Biochemist: The surface this nanobody covers on Spt4, a transcription elongation factor from a Thermoprotei archaeon, combines short strands and neighbouring loops, dotted with prolines and aromatic residues.

The target sequence is: MPRREPLSSFLACRRCKALFSVPQKSEEPIRCPYCGSTDVSDDWEGLVIIADVNSLIAQRLNIKRPGYYAIKVR

The starting nanobody, numbered sequentially along its chain, is: QVQLQESGGGLVQAGGSLRLSCAVSGITFSLSNFYWYRQAPGKQRELVAIIYMGDVTRYADSAKGRFTISRDNTKNTVYLQMDNLKPEDTAVYYCNAIYVLVSYWGQGTQVTVSS

Here is the predicted structure of the unmutated complex.
């Protein structure tokens, strides 16, 4: 079980589903590092890790970049 | 067992350069996101730079234009190139990895910049 980290949380992009963690202390809007959208959510479900964008799972999920992705983002 | 081993710190005069390394074992390096943090005495730990899977990078304002994060998947090593160093860059620098939503930390390496 990982220890709690006060400076990190995982956010999901509603636009591209990327999962990422950044420190919460910023006056600037949190922005998805992959697509640039500020439409991000801490309410997400499921993890998929895409290493090969030509894989069947990447194609079915329309994922174009390697990375961590949520299956569902609310 | 997971190990993140920082190296490359030391004493440097203002305006100088250092390259920090973080050797990583025990996780799948190419499937990890990596962070450099630093902490000066009496201050909270602060983010310096991030490199995500796919080699997407982000930098704190204090590091932009002077520091470069990179990774070498063949050596399982993350780097922080630090140029034009200032006394306010003096801190312990920590390597941090996120692999499958779990965070792992190195022990830190001291960087001291003299005026």
């Amino acid at each position: 079980m990982p220890r709690r980290e006060p400076l990190s949380s995982f956010l999901a992009c509603r636009r591209c589903k990327a999962l990422f963690s950044v420190p919460q202390k910023s006056e600037e809007p949190i922005r998805c590092p992959y697509c640039g959208s500020t439409d991000v959510s801490d309410d997400w479900e499921g993890l998929v890790i895409i290493a090969d964008v030509n894989s069947l799972i990447a194609q079915r999920l329309n994922i174009k970049r390697p990375g961590y992705y949520a299956i569902k983002v609310r | 067992q997971v190990q993140l081993q920082e190296s490359g710190g030391g004493l440097v005069q203002a305006g100088g350069s250092l390259r920090l390394s973080c050797a990583v074992s025990g996780i799948t390096f190419s499937l990890s996101n990596f962070y450099w943090y630093r902490q000066a005495p009496g201050k909270q730990r602060e983010l310096v730079a991030i490199i995500y899977m796919g080699d997407v990078t982000r930098y704190a304002d204090s590091a932009k234009g002077r520091f470069t994060i990179s990774r070498d998947n063949t050596k399982n090593t993350v780097y922080l190139q630090m140029d034009n160093l200032k006394p306010e860059d003096t801190a312990v620098y920590y390597c941090n990895a996120i692999y499958v939503l779990v965070s792992y930390w190195g022990q830190g390496t001291q960087v001291t910049v003299s005026s």

Structural biologist: All structures and binding effects here are computed, and none is an experimental measurement. Each trial is compared with the parent, the best design so far.

Biochemist: What does L31N/Y52L/V102N, spanning the binder's three CDRs, do?

Structural biologist: It ranks worse. N31 keeps the backbone hydrogen bond to target Y68, and N102 gains a hydrogen bond to target R4. However, L52 trades tyrosine's contact with target F20 for Y34. That lost aromatic pairing may matter, though the mutations are not separated.

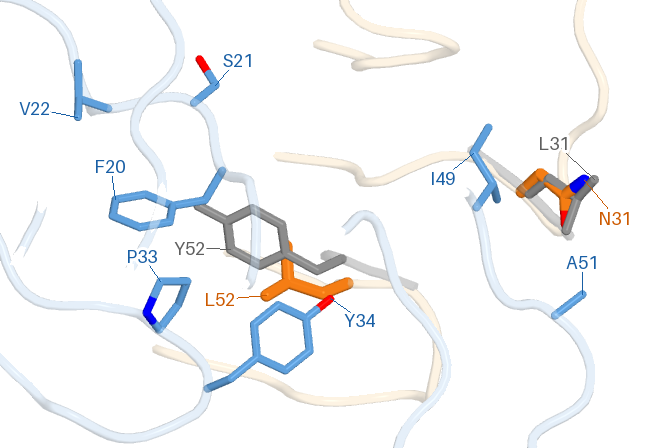
Y52L and L31N near target F20, P33, Y34 and I49, with old side chains gray, new ones orange and target residues blue. Here and below, any dashes link polar atoms that lie close in one sampled model; the description keeps to bonds found in a majority of the models.

Biochemist: And Y52H alone?

Structural biologist: This is predicted to weaken binding. Histidine touches target P33 and Y34 but also misses F20, suggesting that a smaller, more polar ring covers this hydrophobic patch less well.

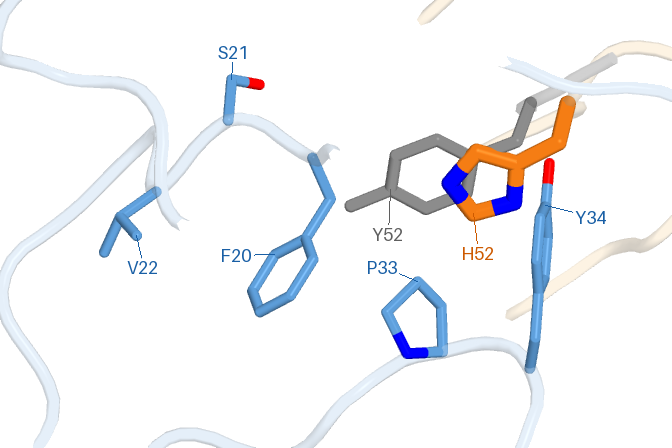
Y52H beside target F20, P33 and Y34.

Biochemist: What about V56N/R58K, further along CDR2?

Structural biologist: The pair ranks far worse. N56 hydrogen-bonds to the backbone of target P33 but gives up valine's packing against P33 and Y34. K58 loses arginine's hold on P33, and binder Y52 slips off target F20. The new polar bond apparently cannot replace so much packing.

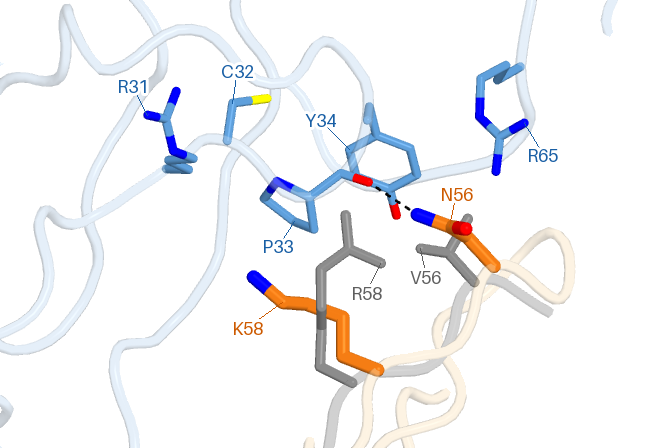
V56N and R58K near target R31, P33, Y34 and R65.

Biochemist: How does Y35M/G54E/Y99F fare?

Structural biologist: Predicted binding is much weaker. M35 loses tyrosine's hydrogen bond to the backbone of target S21, while F99 still only grazes target Y68. E54 settles against target P66, but neighbouring binder M53 loses target Y34 and I49, so replacing the flexible glycine may disturb CDR2.

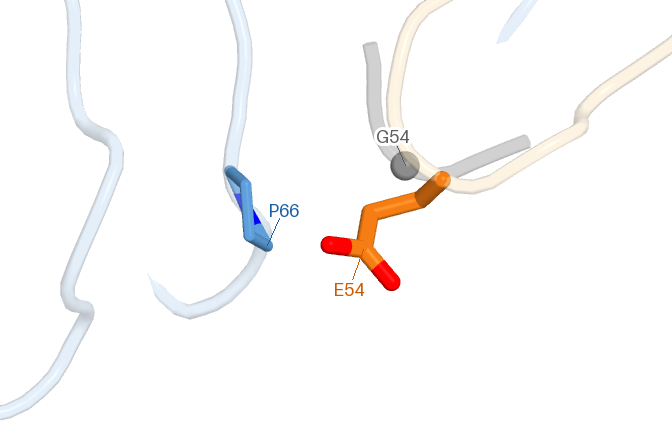
G54E beside target P66.

Biochemist: What happens with S32L/Y104W, in CDR1 and CDR3?

Structural biologist: It ranks better and becomes the parent. W104 lays its broad ring against target P2, where tyrosine had no lasting contact, while L32, like serine, only brushes target Y68. Other contacts shift, with binder V56 gaining target R65 and binder I98 losing target F10. Tryptophan is a plausible contributor, but is not tested alone.

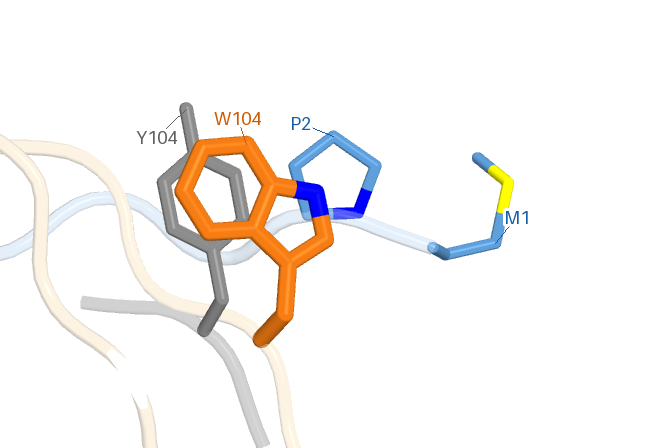
Y104W beside target M1 and P2.

Biochemist: And T28I/N33D/Y52L on that parent?

Structural biologist: It ranks far worse, and the binder cannot be placed reliably. In the parent, T28 has no stable contact, N33 rests against target Y68, and Y52 covers target F20, P33 and Y34 while hydrogen-bonding to the S21 backbone. Removing that ring and putting a charge beside Y68 could both hurt.

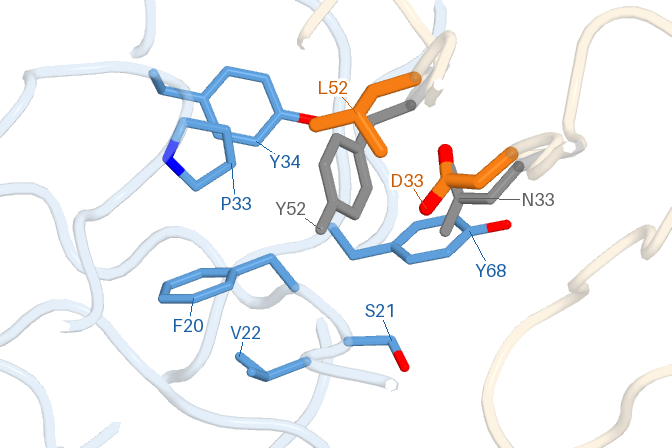
Y52L and N33D near target F20, P33, Y34 and Y68.

Biochemist: What does Y52W do?

Structural biologist: The ranking is about level, so tyrosine stays. Tryptophan covers target F20, P33 and Y34 without the bond to S21, suggesting that a large aromatic surface matters more than the hydroxyl.

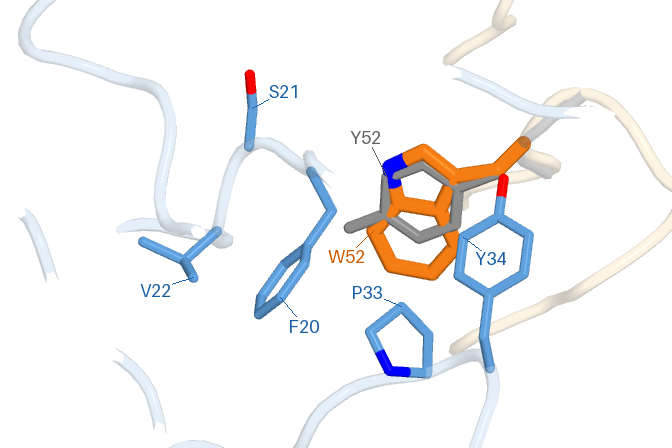
Y52W among target F20, S21, P33 and Y34.

Biochemist: How about R58K/L101V/S103D?

Structural biologist: These are predicted to weaken binding greatly. In the parent, R58 touches target V22, L101 sits against target L7 and F10, and the backbones of L101 and S103 pair with target E5 and R3. None of the replacements keeps a lasting contact. Aspartate may be repelled by E5, but its effect is not isolated.

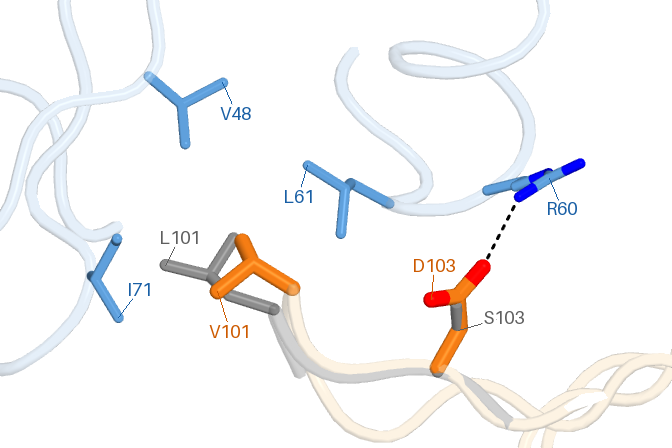
L101V and S103D near target V48, R60, L61 and I71, with the parent laid onto the variant's pose.

Biochemist: And V56I/L101V?

Structural biologist: That ranks worse. I56 keeps valine's partners, target P33, Y34 and R65. V101 retains target E5 and L7 but no longer reaches F10, so the shorter side chain may be the cost.

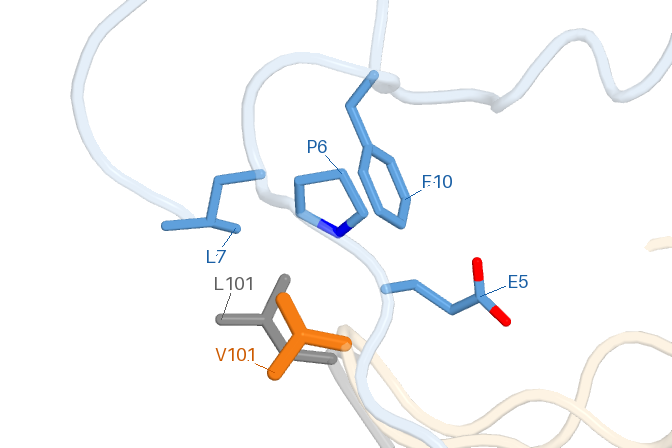
L101V beside target E5, L7 and F10.

Biochemist: What does I98Q do in CDR3?

Structural biologist: It is predicted to strengthen binding and joins the parent. Isoleucine only skims target Y68, whereas glutamine packs against target L7 and F10, probably helped by its longer, flexible chain. Binder G54 also gains a hydrogen bond from its backbone to target R65.

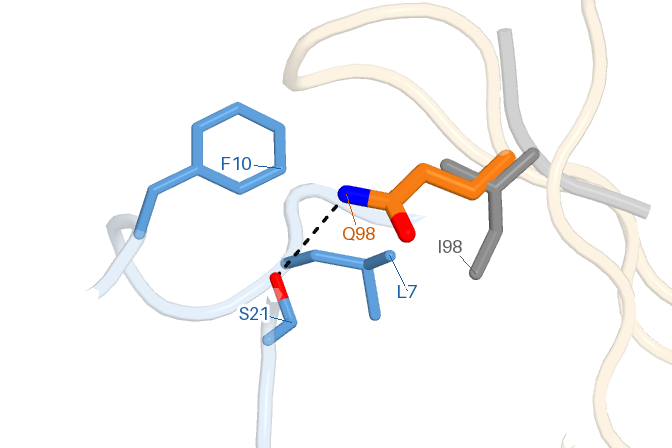
I98Q near target L7, F10 and S21.

Biochemist: What comes of Y52N/M53I/G54Q?

Structural biologist: It ranks far worse, with no dependable placement. Besides the ring at 52 and the glycine by target R65, it removes M53, which nestles among target I49, A51, P66, G67 and Y68. Branched isoleucine may fit there poorly, but the blame cannot be divided.

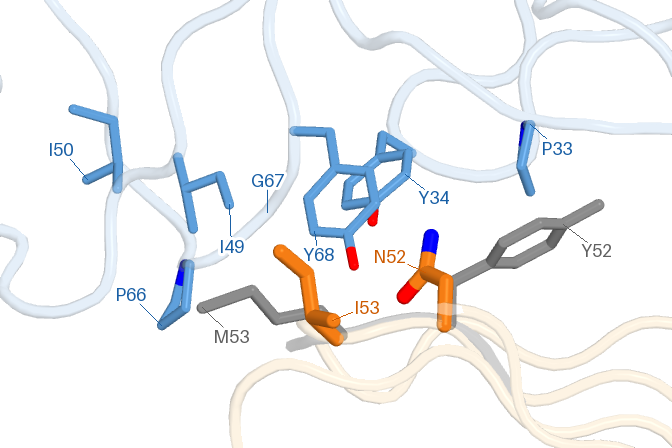
M53I and Y52N near target P33, Y34, I49 and Y68, with the variant laid onto the parent's pose.

Biochemist: And V100L/L101F in CDR3?

Structural biologist: Predicted binding is essentially unchanged, and the parent stays. L100 adds target I49 to L47, and F101 adds target W44 and L47 to F10. This hydrophobic surface seems to accept larger side chains without rewarding them.

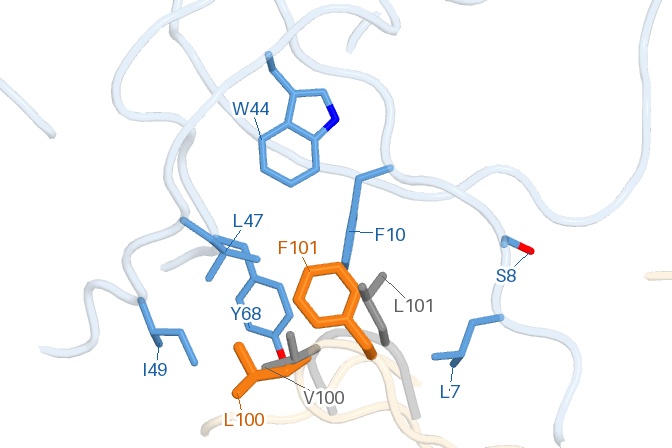
V100L and L101F near target F10, W44, L47 and I49.

Biochemist: What about Y35G in CDR1?

Structural biologist: It ranks worse. Tyrosine lies against target P23, a typical pairing of an aromatic ring with proline, and glycine has no side chain to offer. Binder I50 picks up P23, apparently without compensating.

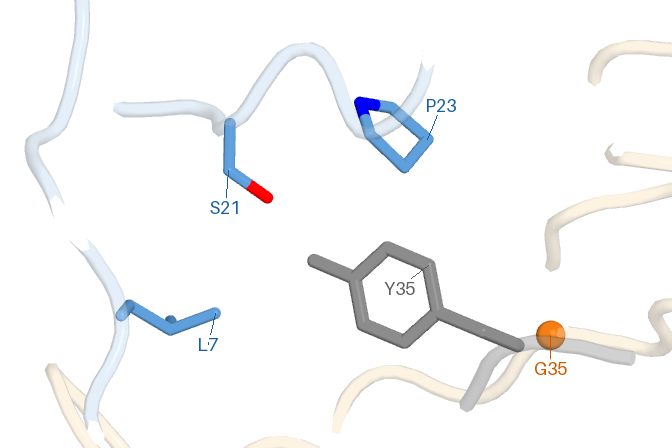
Y35G near target S21 and P23.

Biochemist: How does S103A compare?

Structural biologist: It ranks about the same, so serine stays. Serine bonds to target E5 and touches L7, whereas alanine pairs its backbone with target R3. Main-chain pairing may be enough here.

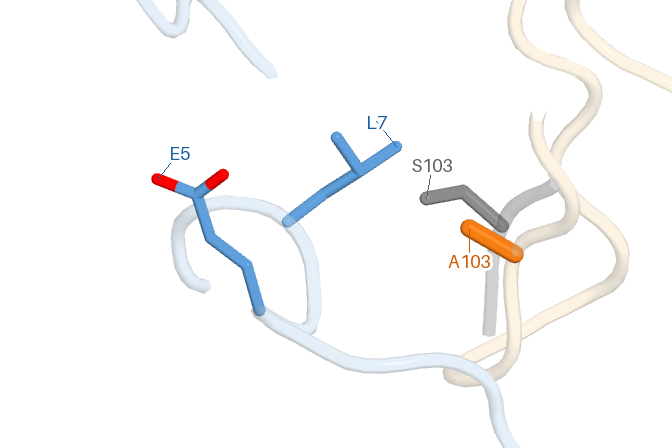
S103A beside target E5 and L7.

Biochemist: What does Y52T do?

Structural biologist: On its own it ranks far worse, and the binder's position becomes uncertain. Threonine keeps a hydroxyl but is probably too short to span target F20, P33 and Y34, or to reach the S21 backbone as tyrosine does. This points to the ring as an anchor for the interface.

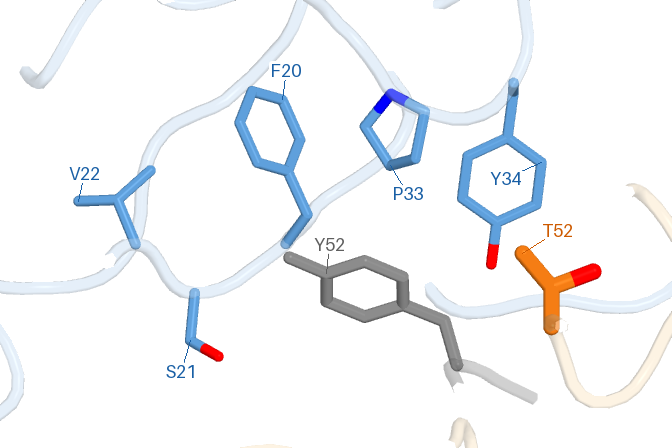
Y52T near target F20, S21, P33 and Y34.

Biochemist: And L31M/T57W/V100P?

Structural biologist: The combination ranks better and is carried forward. M31 keeps the backbone bond to target Y68, and W57, like threonine, hardly meets target P33. P100 gives up valine's backbone bond to Y68 but packs against target L47, I49 and Y68, while binder L101 leaves target F10. Proline may stiffen CDR3 in a useful shape, though no mutation can take sole credit.

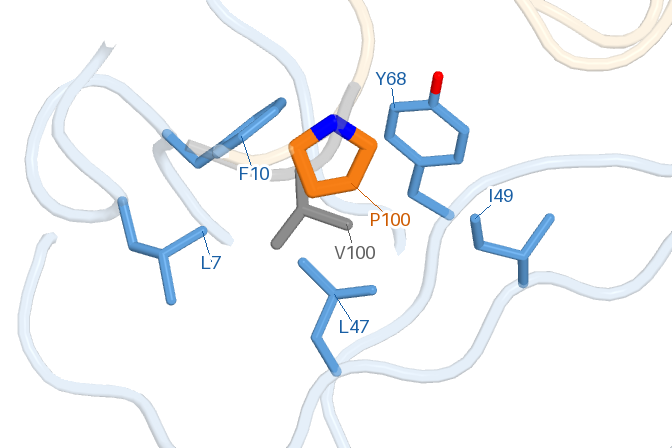
V100P near target F10, L47, I49 and Y68.

Biochemist: How does M31I/Q98T fare?

Structural biologist: It is predicted to weaken binding. I31 keeps the backbone bond to target Y68 and adds packing against I49. T98, however, loses glutamine's contact with target F10 and its backbone bond to Y68. Like isoleucine, threonine branches close to the backbone and may lack the reach, though both mutations could contribute.

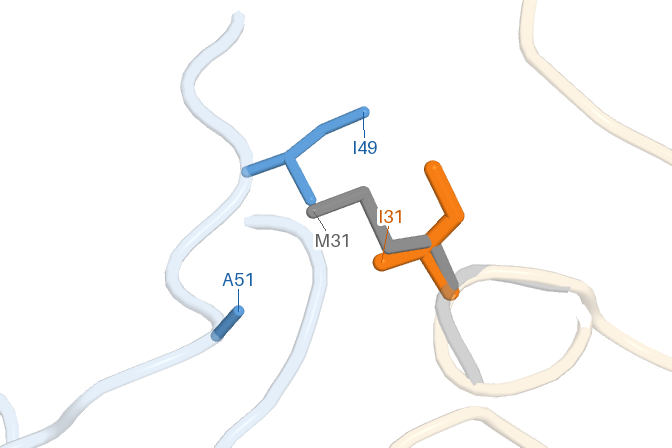
M31I beside target I49 and A51.

Biochemist: What about Y52I/G54V/D55Y in CDR2?

Structural biologist: The set ranks far worse and yields no trustworthy placement. In the parent, Y52 covers target F20, P33 and Y34, the G54 backbone bonds to target R65, and D55 only skirts R65. Losing the ring could be enough to explain this, and valine may also strain the loop where glycine fits.

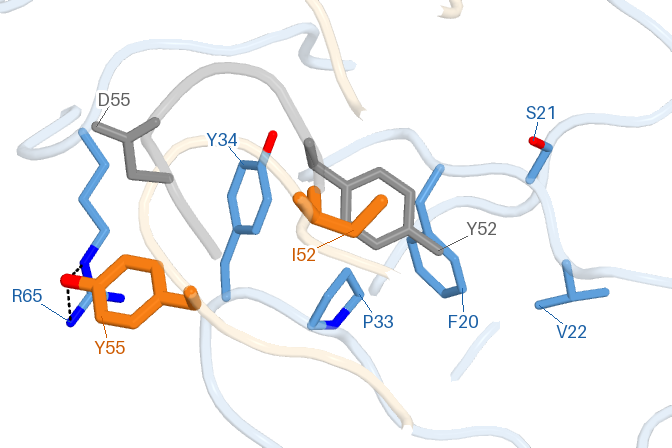
Y52I and D55Y near target F20, P33, Y34 and R65.

Biochemist: Which design comes out best overall?

Structural biologist: The one carrying L31M/S32L/T57W/I98Q/V100P/Y104W. It ranks far better than the starting nanobody, and its interface is predicted with confidence.

Its sequence is: QVQLQESGGGLVQAGGSLRLSCAVSGITFSMLNFYWYRQAPGKQRELVAIIYMGDVWRYADSAKGRFTISRDNTKNTVYLQMDNLKPEDTAVYYCNAQYPLVSWWGQGTQVTVSS

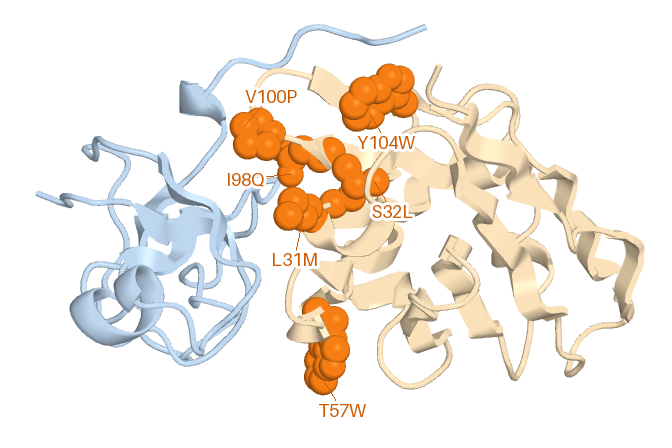
The whole final complex, with the target pale blue, the binder pale orange and the side chains that differ from the start as orange spheres.

Biochemist: So what does this target want from a binder?

Structural biologist: The predictions favor a large aromatic, tyrosine or tryptophan, at binder position 52 over target F20, P33 and Y34, and tyrosine at 35 against target P23. The rest of CDR2 supports that anchor, with M53 among target I49, P66 and Y68, G54 by R65, hydrophobic V56 on P33 and Y34, and R58 by V22 and R31, although these four are changed only in combinations.

In CDR3, they favor glutamine at 98 reaching target F10, nonpolar residues at 100 and 101 against target L47, I49 and L7, and a small neutral residue at 103 whose backbone pairs with the target's N-terminal stretch. P100 and W104, the latter on target P2, both belong to better-ranking combinations.

The clearest things to avoid are smaller side chains at 52 and glycine at 35. Replacing G54, shortening L101 or Q98, and placing aspartate at 33 or 103 are also suspect, with less certainty because each comes alongside other mutations.